# Shaping an antibody against a mixed charged and apolar surface

The site on this heavy metal-binding domain-containing protein from Betaproteobacteria poses a problem of mixed chemistry. A helix bearing basic and acidic side chains lies beside a hydrophobic amino terminus, so a binder must cover apolar surface without leaving buried charges unpaired. Nothing here is measured experimentally: structures and binding effects alike are computational predictions.

The target, possibly one domain of the protein, is: MLLITTPALPEGLVVKKAWSLVSVTQAIQISRKTVAQSLGGLFTGTNDRDEFKEALRDLAAKAPAQANAITGIQSSSTSQQFANGTFLYLTLIGTPVFYEERKE

The starting antibody Fv is: VH: EVQLVESGGGLIQPGGSLRLSCSASEFLIFTYAMTWVRQAPGKGLEWVSIIEFFDFTNYADSVKGRFSISRDDSRNTLYLQMNSLRAEDTAVYYCARLKEIFKPGDYSATPEIWGQGTMVTVSS VL: QSALTQPPSASGSPGQSVTISCTGTRSDPKILDYPSWYQQHPGKAPKLIISEVSKRPSGVPARFSGSKSGNRASLTVSGLQTEDEADYYCSSFILSLDQFVFGTGTKVTVL

Co-folded model of the target and the binder:
Amino acid sequence: MLLITTPALPEGLVVKKAWSLVSVTQAIQISRKTVAQSLGGLFTGTNDRDEFKEALRDLAAKAPAQANAITGIQSSSTSQQFANGTFLYLTLIGTPVFYEERKE
Amino acid sequence: EVQLVESGGGLIQPGGSLRLSCSASEFLIFTYAMTWVRQAPGKGLEWVSIIEFFDFTNYADSVKGRFSISRDDSRNTLYLQMNSLRAEDTAVYYCARLKEIFKPGDYSATPEIWGQGTMVTVSS
Amino acid sequence: QSALTQPPSASGSPGQSVTISCTGTRSDPKILDYPSWYQQHPGKAPKLIISEVSKRPSGVPARFSGSKSGNRASLTVSGLQTEDEADYYCSSFILSLDQFVFGTGTKVTVL
């Protein structure tokens, strides 16, 4: 499945059908030590990268079975501190489409 | 037809480097996850590396740190850069296109379209 | 050691059935949620014959069928033909590692 952040498809691909947007929100627990260690590359550790990849897979799982791409993927995040730790909430949204290669 | 053609195999000395190419026909390589799989002479299939959406990559432990998977969308070509080659890297190398299976809270993938392979021999 | 183990060989006469097992490591109870099977003739690339336990791709004969029970997947070749003589591999994606694994392989001989 093609996952892209642009609303338009790459040259040579034509949208044949589009659906309503899909979204996921994933809560990621982070520690105070992890935040300090990641200052030069926030959320670049193995766990942070795996969570982003997992969120993208979950977004793709919400698409209709006929969709072969999700376009216009946007992300947002916010953090909230609780008694048991700091949580990052990662939200992804995107538009499922079915595309074909343009015939020549 | 949908087709993958590997190239760049050959004979190389231990410690040498080699870059394999996998050219795709009838589909755009960046629209699919892709993998490399190898087979030593007379042996079974061994997974080597994967490249996924957003160019997420992973490697088998036996090649991690020595091999690098990449693709060039303008040439519609997948690459495997192999460094610090060893005798045990001797194999036929296949590229394959993956079919991804997306399920709520789950995920899988399956090599569905294979190239014909290119032979790499690492010998003194 | 591979996380997917197969018998090294299996055989049958033309018209008979051959079943190949693929046993998953008990340390990963999800390893065989979506197994696939490949046929490989000598000197040729592997060919996908079963995906997602039991799904046949277009062009694969109906005599190939797949199933699973517990930590074991099975490929059955019914109505065995001489061209079915090949090596067969099971495969799975290990989600916890983001890695593929192939079974140890089974050589099928048609007698």

Numbering is sequential along each chain and follows no antibody convention. Binder residues are labelled heavy-chain or light-chain. Each variant is made from, and compared with, the current lead, initially the starting Fv.

## The helix and its charges

Heavy-chain Pro104Ile replaces a CDR-H3 proline that only grazes target Ala61. Predicted binding rises, and the change is kept. Isoleucine rests against target Asp58, Ala61 and Lys62, suggesting that it covers helix surface beyond proline's reach.

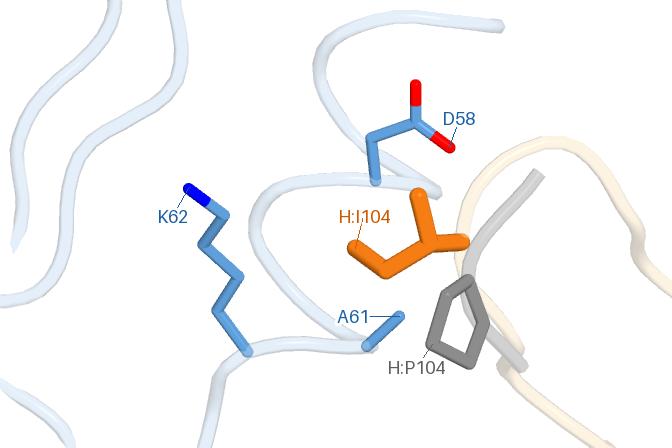
Heavy-chain Pro104Ile, with the old side chain gray, the new one orange, and target Asp58, Ala61 and Lys62 blue. Throughout, dashed lines are the polar contacts of just the one model drawn; only those that persist from model to model count as bonds in the text.

Light-chain Asp98Asn alters an aspartate that forms salt bridges with target Lys53 and Arg57. Interaction is predicted to be strongly disfavoured. No reliable binding geometry emerges, and since asparagine is similar in size, the missing charge is the likely cause.

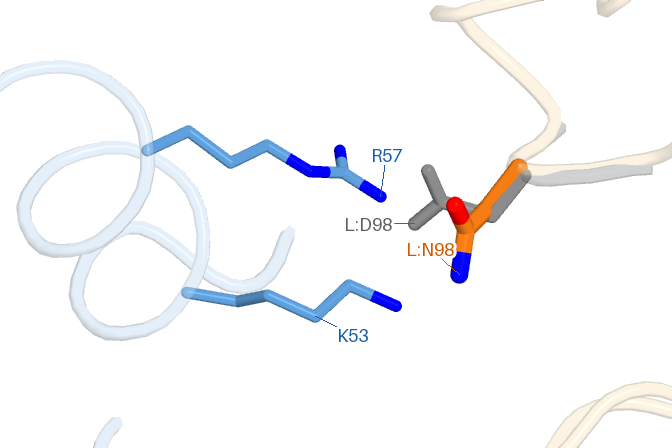
Light-chain Asp98Asn, overlaid on the earlier pose beside target Lys53 and Arg57.

Heavy-chain Phe54Trp/Phe56Arg/Phe102Leu replaces three rings. The first contacts target Leu3, Thr5, Phe52 and Leu56, the second Phe52 and Lys53, and the third Met1, Arg57, Ala60 and Ala61. The combination merits attention because it greatly impairs modelled binding. The complex becomes uncertain, and no single change can be blamed.

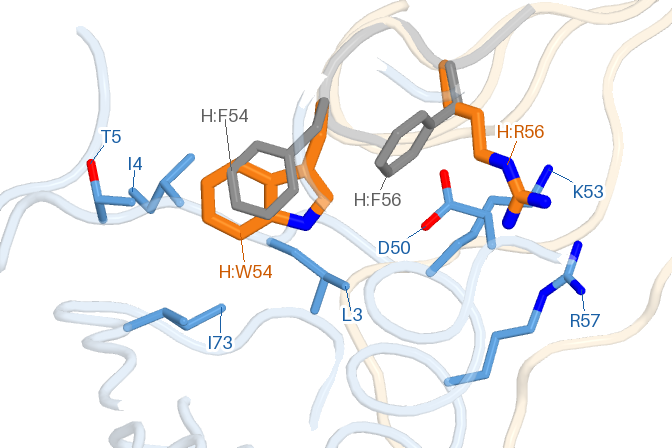
Heavy-chain Phe54Trp/Phe56Arg, overlaid on the earlier pose near target Leu3, Thr5 and Lys53.

Heavy-chain Glu52Gln neutralises the other salt-bridge partner of target Lys53 and Arg57. The variant is predicted to perform far worse than the current lead. It cannot be placed reliably, suggesting that this basic pair needs both carboxylates.

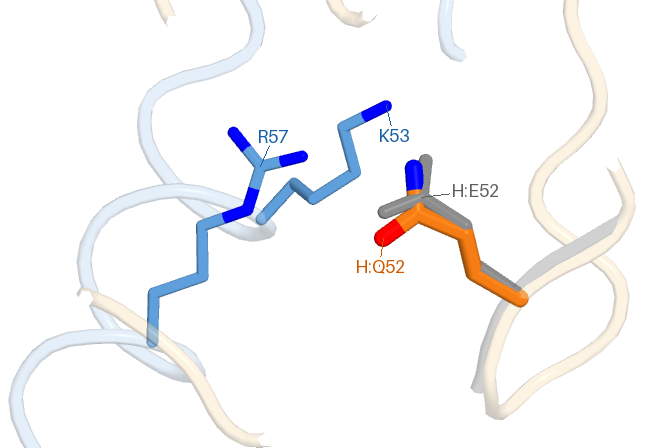
Heavy-chain Glu52Gln, overlaid on the earlier pose beside target Lys53 and Arg57.

Heavy-chain Glu100His changes a residue in marginal contact with target Met1. Computed binding drops sharply. Histidine likewise skims Met1, while heavy-chain Ile104 loses its packing against target Asp58. These contacts hardly explain so large a loss, although the acid may attract the target's amino terminus or support the loop.

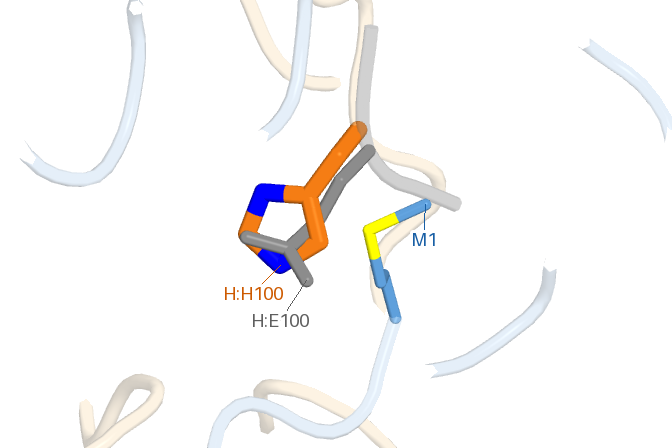
Heavy-chain Glu100His beside target Met1.

## CDR-H3 and the surrounding loops

In heavy-chain Glu26Leu/Phe56Asp/Phe102Tyr, the first residue originally brushes target Glu101, the second contacts Phe52 and Lys53, and the third Met1, Arg57, Ala60 and Ala61. Interaction is expected to be heavily disfavoured. No dependable complex results; placing an acid on apolar surface may contribute, but that change is not isolated.

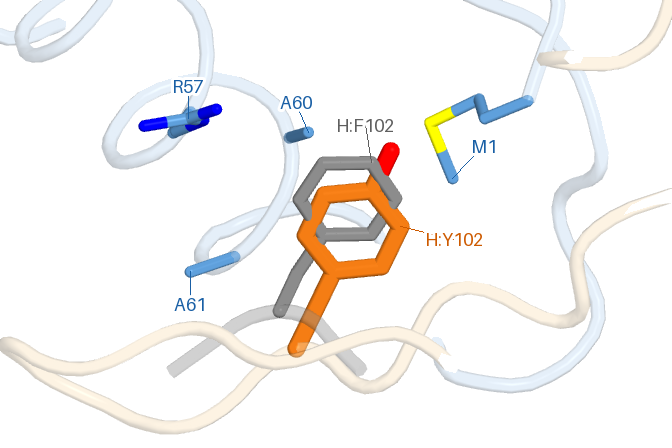
Heavy-chain Phe102Tyr, overlaid on the earlier pose among target Met1, Arg57, Ala60 and Ala61.

Heavy-chain Phe102Tyr/Lys103Arg is combined with light-chain Ser96Pro. The phenylalanine spans target Met1 and the helix, the lysine grazes target Asp58 and Ala61, and the serine has no consistent partner. This set is of interest because it improves predicted binding, and all three changes carry forward. Tyrosine and arginine retain their predecessors' contacts, while proline meets target Asp48. Added packing or a stiffer CDR-L3 might help, but the contributions cannot be separated.

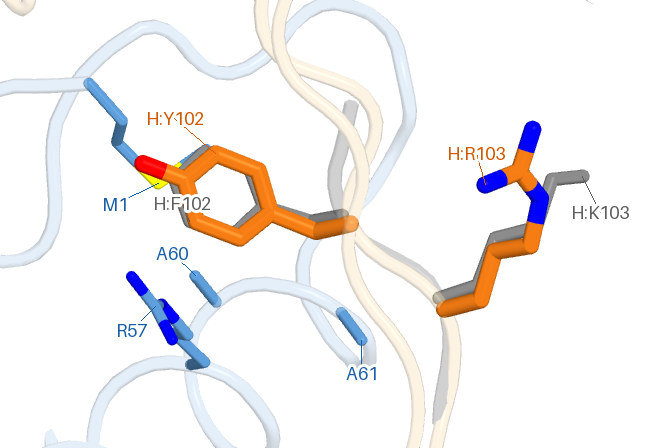
Heavy-chain Phe102Tyr/Lys103Arg with target Met1, Arg57, Ala60 and Ala61.

Heavy-chain Ile104Thr puts a smaller, polar residue where isoleucine covers target Asp58, Ala61 and Lys62. In the models it performs worse than the current lead. Threonine only brushes Asp58 and Ala61, and heavy-chain Thr31 loses a backbone hydrogen bond to target Met1, although CDR-H1 gains contacts with target Leu13 and Pro10. As with proline, insufficient apolar reach is a plausible cause.

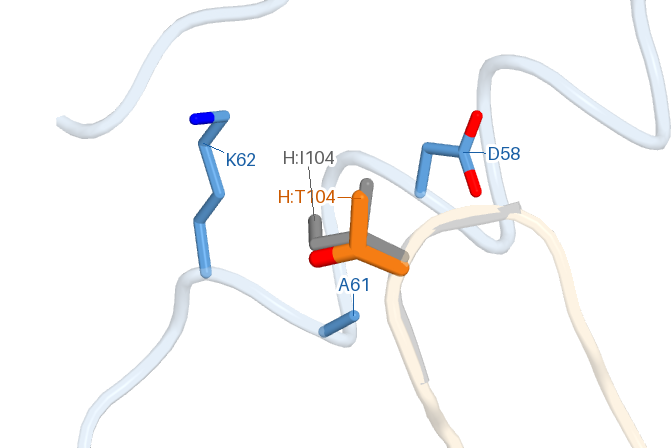
Heavy-chain Ile104Thr with target Asp58, Ala61 and Lys62.

Heavy-chain Phe30Val/Glu100Asp accompanies light-chain Phe93Gln. The first residue lies against target Leu2 and Leu13, while the others lightly touch target Met1 and Arg57, respectively. Predicted binding falls steeply. All three side chains shrink, but without a trustworthy complex the cause remains open.

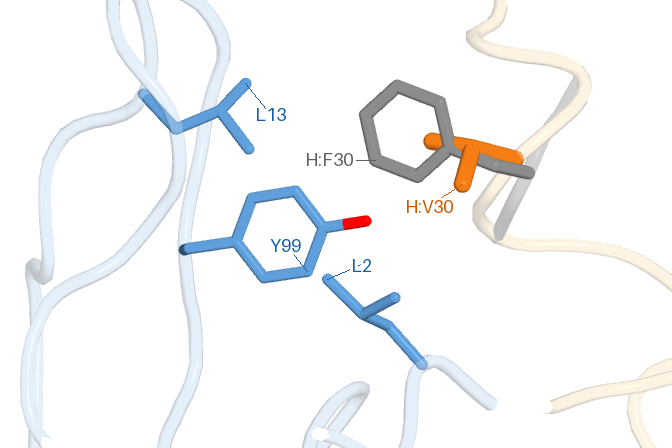
Heavy-chain Phe30Val, overlaid on the earlier pose near target Leu2, Leu13 and Tyr99.

Heavy-chain Gly105Pro replaces a glycine whose backbone hydrogen-bonds to target Asp58. The modelled interaction is disfavoured. Proline makes no lasting contact, probably because it lacks an amide hydrogen and constrains the loop. Heavy-chain Thr31 also loses its bonds to target Met1 and Tyr99, and heavy-chain Ile104 leaves target Lys62, though CDR-H1 gains packing on target Leu13 and Pro10.

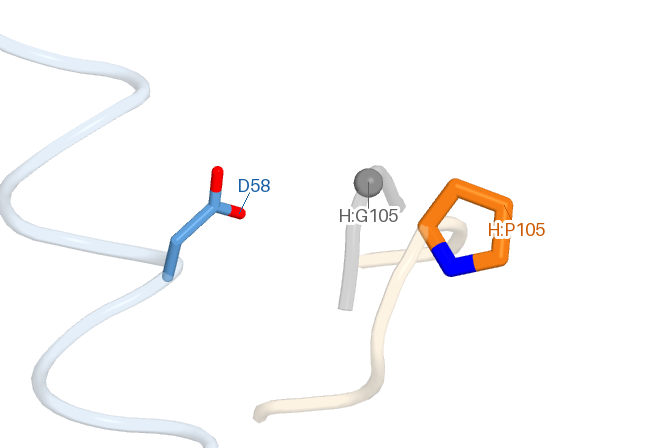
Heavy-chain Gly105Pro beside target Asp58.

Heavy-chain Tyr102Ile removes the ring lying against target Met1, Arg57, Ala60 and Ala61. The change is instructive because it severely weakens predicted binding. Isoleucine retains only the alanines, and heavy-chain Thr31 loses its hydrogen bonds while heavy-chain Leu28 gains target Leu13. An aromatic ring seems necessary to bridge helix and amino terminus.

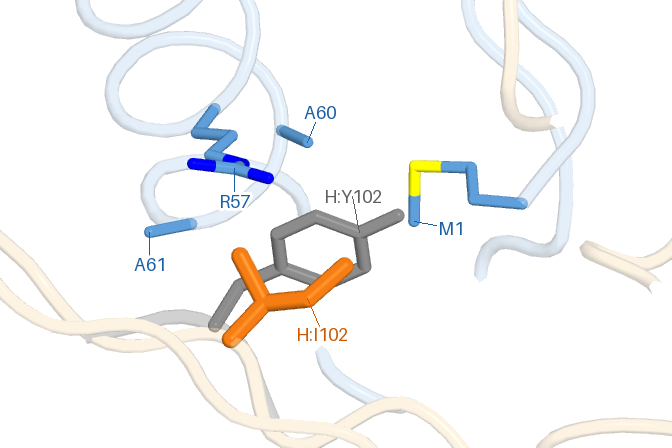
Heavy-chain Tyr102Ile among target Met1, Arg57, Ala60 and Ala61.

## Around target Lys53

Heavy-chain Phe56Tyr adds a hydroxyl to a ring that now rests on target Lys53. The variant is computed to fare worse than the current lead. Tyrosine keeps that contact and heavy-chain Leu28 gains target Leu13, so the contacts leave the decline unexplained.

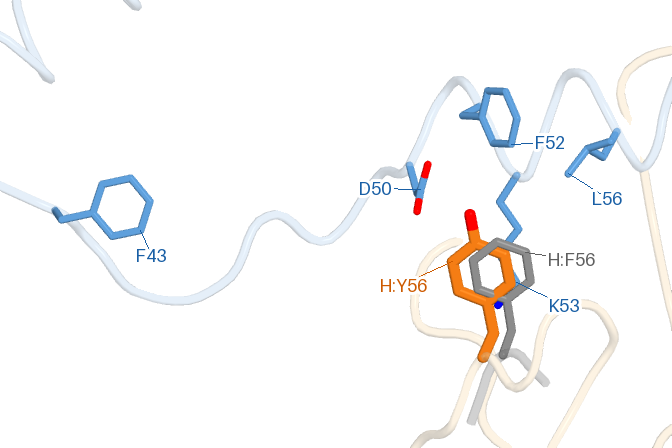
Heavy-chain Phe56Tyr near target Phe52, Lys53 and Leu56.

Light-chain Asp98Glu lengthens an acid paired with target Lys53 and Arg57. Expected binding drops. The salt bridges persist, and heavy-chain Leu28 again reaches target Leu13. Charge alone is apparently insufficient; the shorter aspartate may position its carboxylate at less conformational cost.

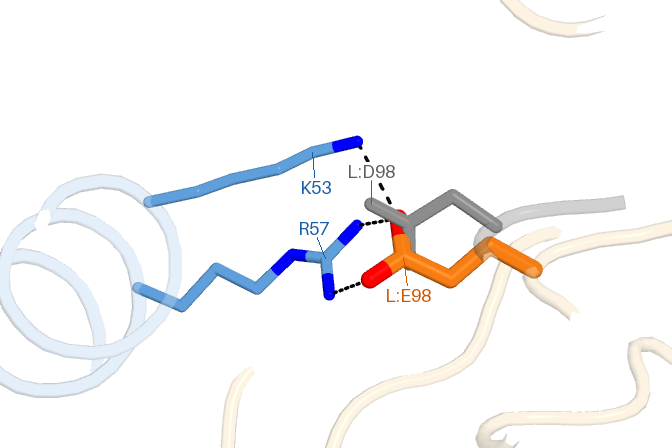
Light-chain Asp98Glu with target Lys53 and Arg57.

## CDR-H1 and the target's amino terminus

Heavy-chain Thr31Tyr/Phe53Ile/Tyr102Phe alters the threonine bonded to target Met1 and Tyr99, the phenylalanine on target Leu3, Lys53, Leu56 and Arg57, and the tyrosine spanning Met1 and the helix. Interaction is predicted to be strongly disfavoured, and no credible arrangement emerges. Earlier leads accommodate heavy-chain Phe102, making the other two changes likelier causes.

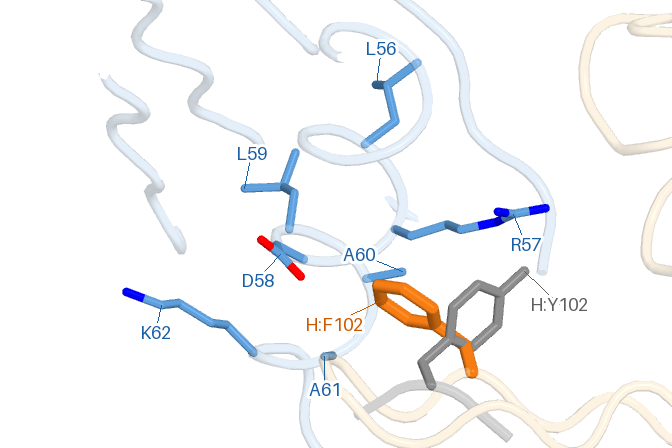
Heavy-chain Tyr102Phe, overlaid on the earlier pose near target Arg57, Ala60 and Ala61.

Heavy-chain Thr31Ser/Glu52Arg/Phe54Leu changes the same threonine, the glutamate paired with target Lys53 and Arg57, and a ring on target Leu3 and Leu56. The set deserves note because it greatly reduces computed binding. The binder's position is unresolved. Charge reversal beside the basic pair is a likely contributor, given that neutralisation alone is so costly.

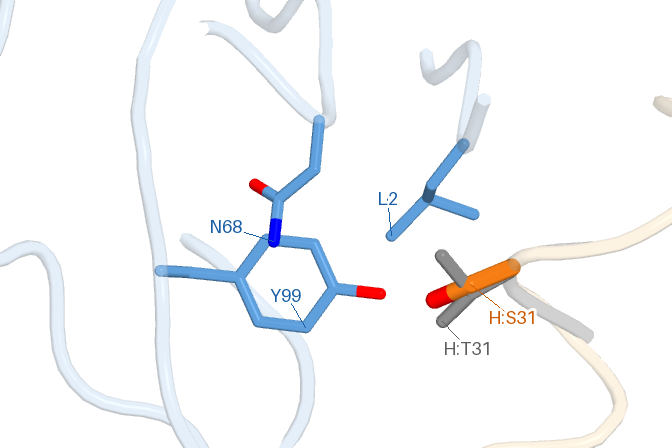
Heavy-chain Thr31Ser, overlaid on the earlier pose near target Leu2, Asn68 and Tyr99.

Heavy-chain Phe30Asn/Phe53Gln/Phe56Tyr makes three positions more polar. The first contacts target Leu2 and Leu13, the second Leu3 and the helix, and the third Lys53. Predicted performance is worse than that of the current lead. The binder shifts: asparagine grazes target Leu2, glutamine meets Leu2 and bonds to the Met1 backbone, and tyrosine stays on Lys53. Heavy-chain Thr31 loses its hydrogen bonds as heavy-chain Leu28 gains target Leu13. Lost apolar packing may matter, although the tyrosine change is unfavourable even alone.

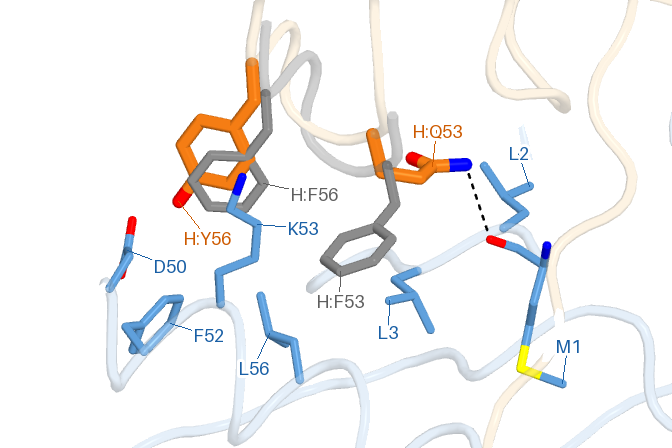
Heavy-chain Phe53Gln/Phe56Tyr with target Met1, Leu2, Leu3 and Lys53.

Heavy-chain Phe30Met exchanges the ring on target Leu2 and Leu13 for a flexible thioether. Predicted binding rises, and the change is kept. Methionine retains only Leu13, while heavy-chain Thr31 gains packing against target Asn68. A pliable apolar side chain may let the loop settle more closely.

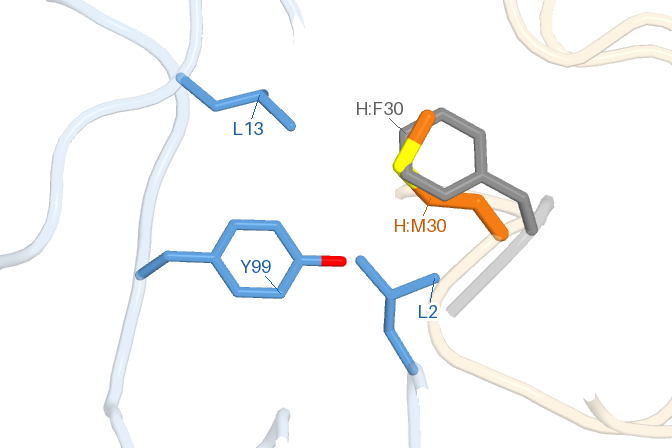
Heavy-chain Phe30Met with target Leu2, Leu13 and Tyr99.

## The assembled interface

The best design carries heavy-chain Phe30Met/Phe102Tyr/Lys103Arg/Pro104Ile and light-chain Ser96Pro. It is predicted to bind far better than the starting Fv, with a confidently modelled interface.

Its sequence is: VH: EVQLVESGGGLIQPGGSLRLSCSASEFLIMTYAMTWVRQAPGKGLEWVSIIEFFDFTNYADSVKGRFSISRDDSRNTLYLQMNSLRAEDTAVYYCARLKEIYRIGDYSATPEIWGQGTMVTVSS VL: QSALTQPPSASGSPGQSVTISCTGTRSDPKILDYPSWYQQHPGKAPKLIISEVSKRPSGVPARFSGSKSGNRASLTVSGLQTEDEADYYCSSFILPLDQFVFGTGTKVTVL

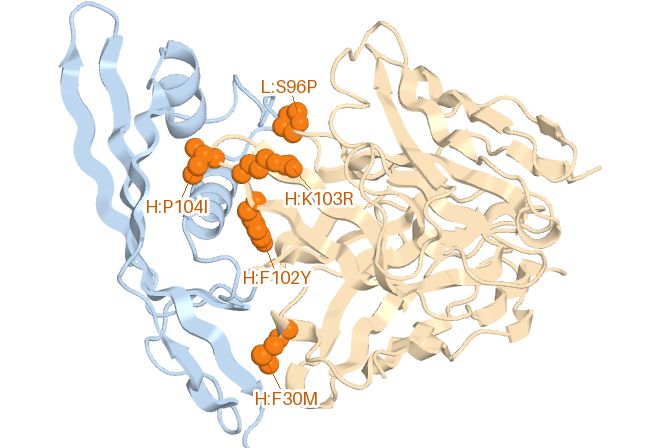
The final complex, with the target pale blue, the binder pale orange, and side chains differing from the start as orange spheres.

The predictions favour two acids facing target Lys53 and Arg57: glutamate at heavy-chain 52 and aspartate at light-chain 98. Along the helix, they favour an aromatic ring at heavy-chain 102, isoleucine at 104 and glycine at 105. Near the amino terminus, they support flexible, apolar heavy-chain Met30 and retention of heavy-chain Thr31 and Glu100, both hydrogen-bonded to the target Met1 backbone in the final model.

Heavy-chain Phe56 is preferred to tyrosine. Heavy-chain Phe53 and Phe54, which cover target Leu3 and Leu56, also appear worth keeping, although they, like Thr31, are changed only in combinations. The models argue against neutralising the paired acids, lengthening the light-chain aspartate, trimming the CDR-H3 side chains that cover the helix, or placing proline where the backbone bonds to target Asp58.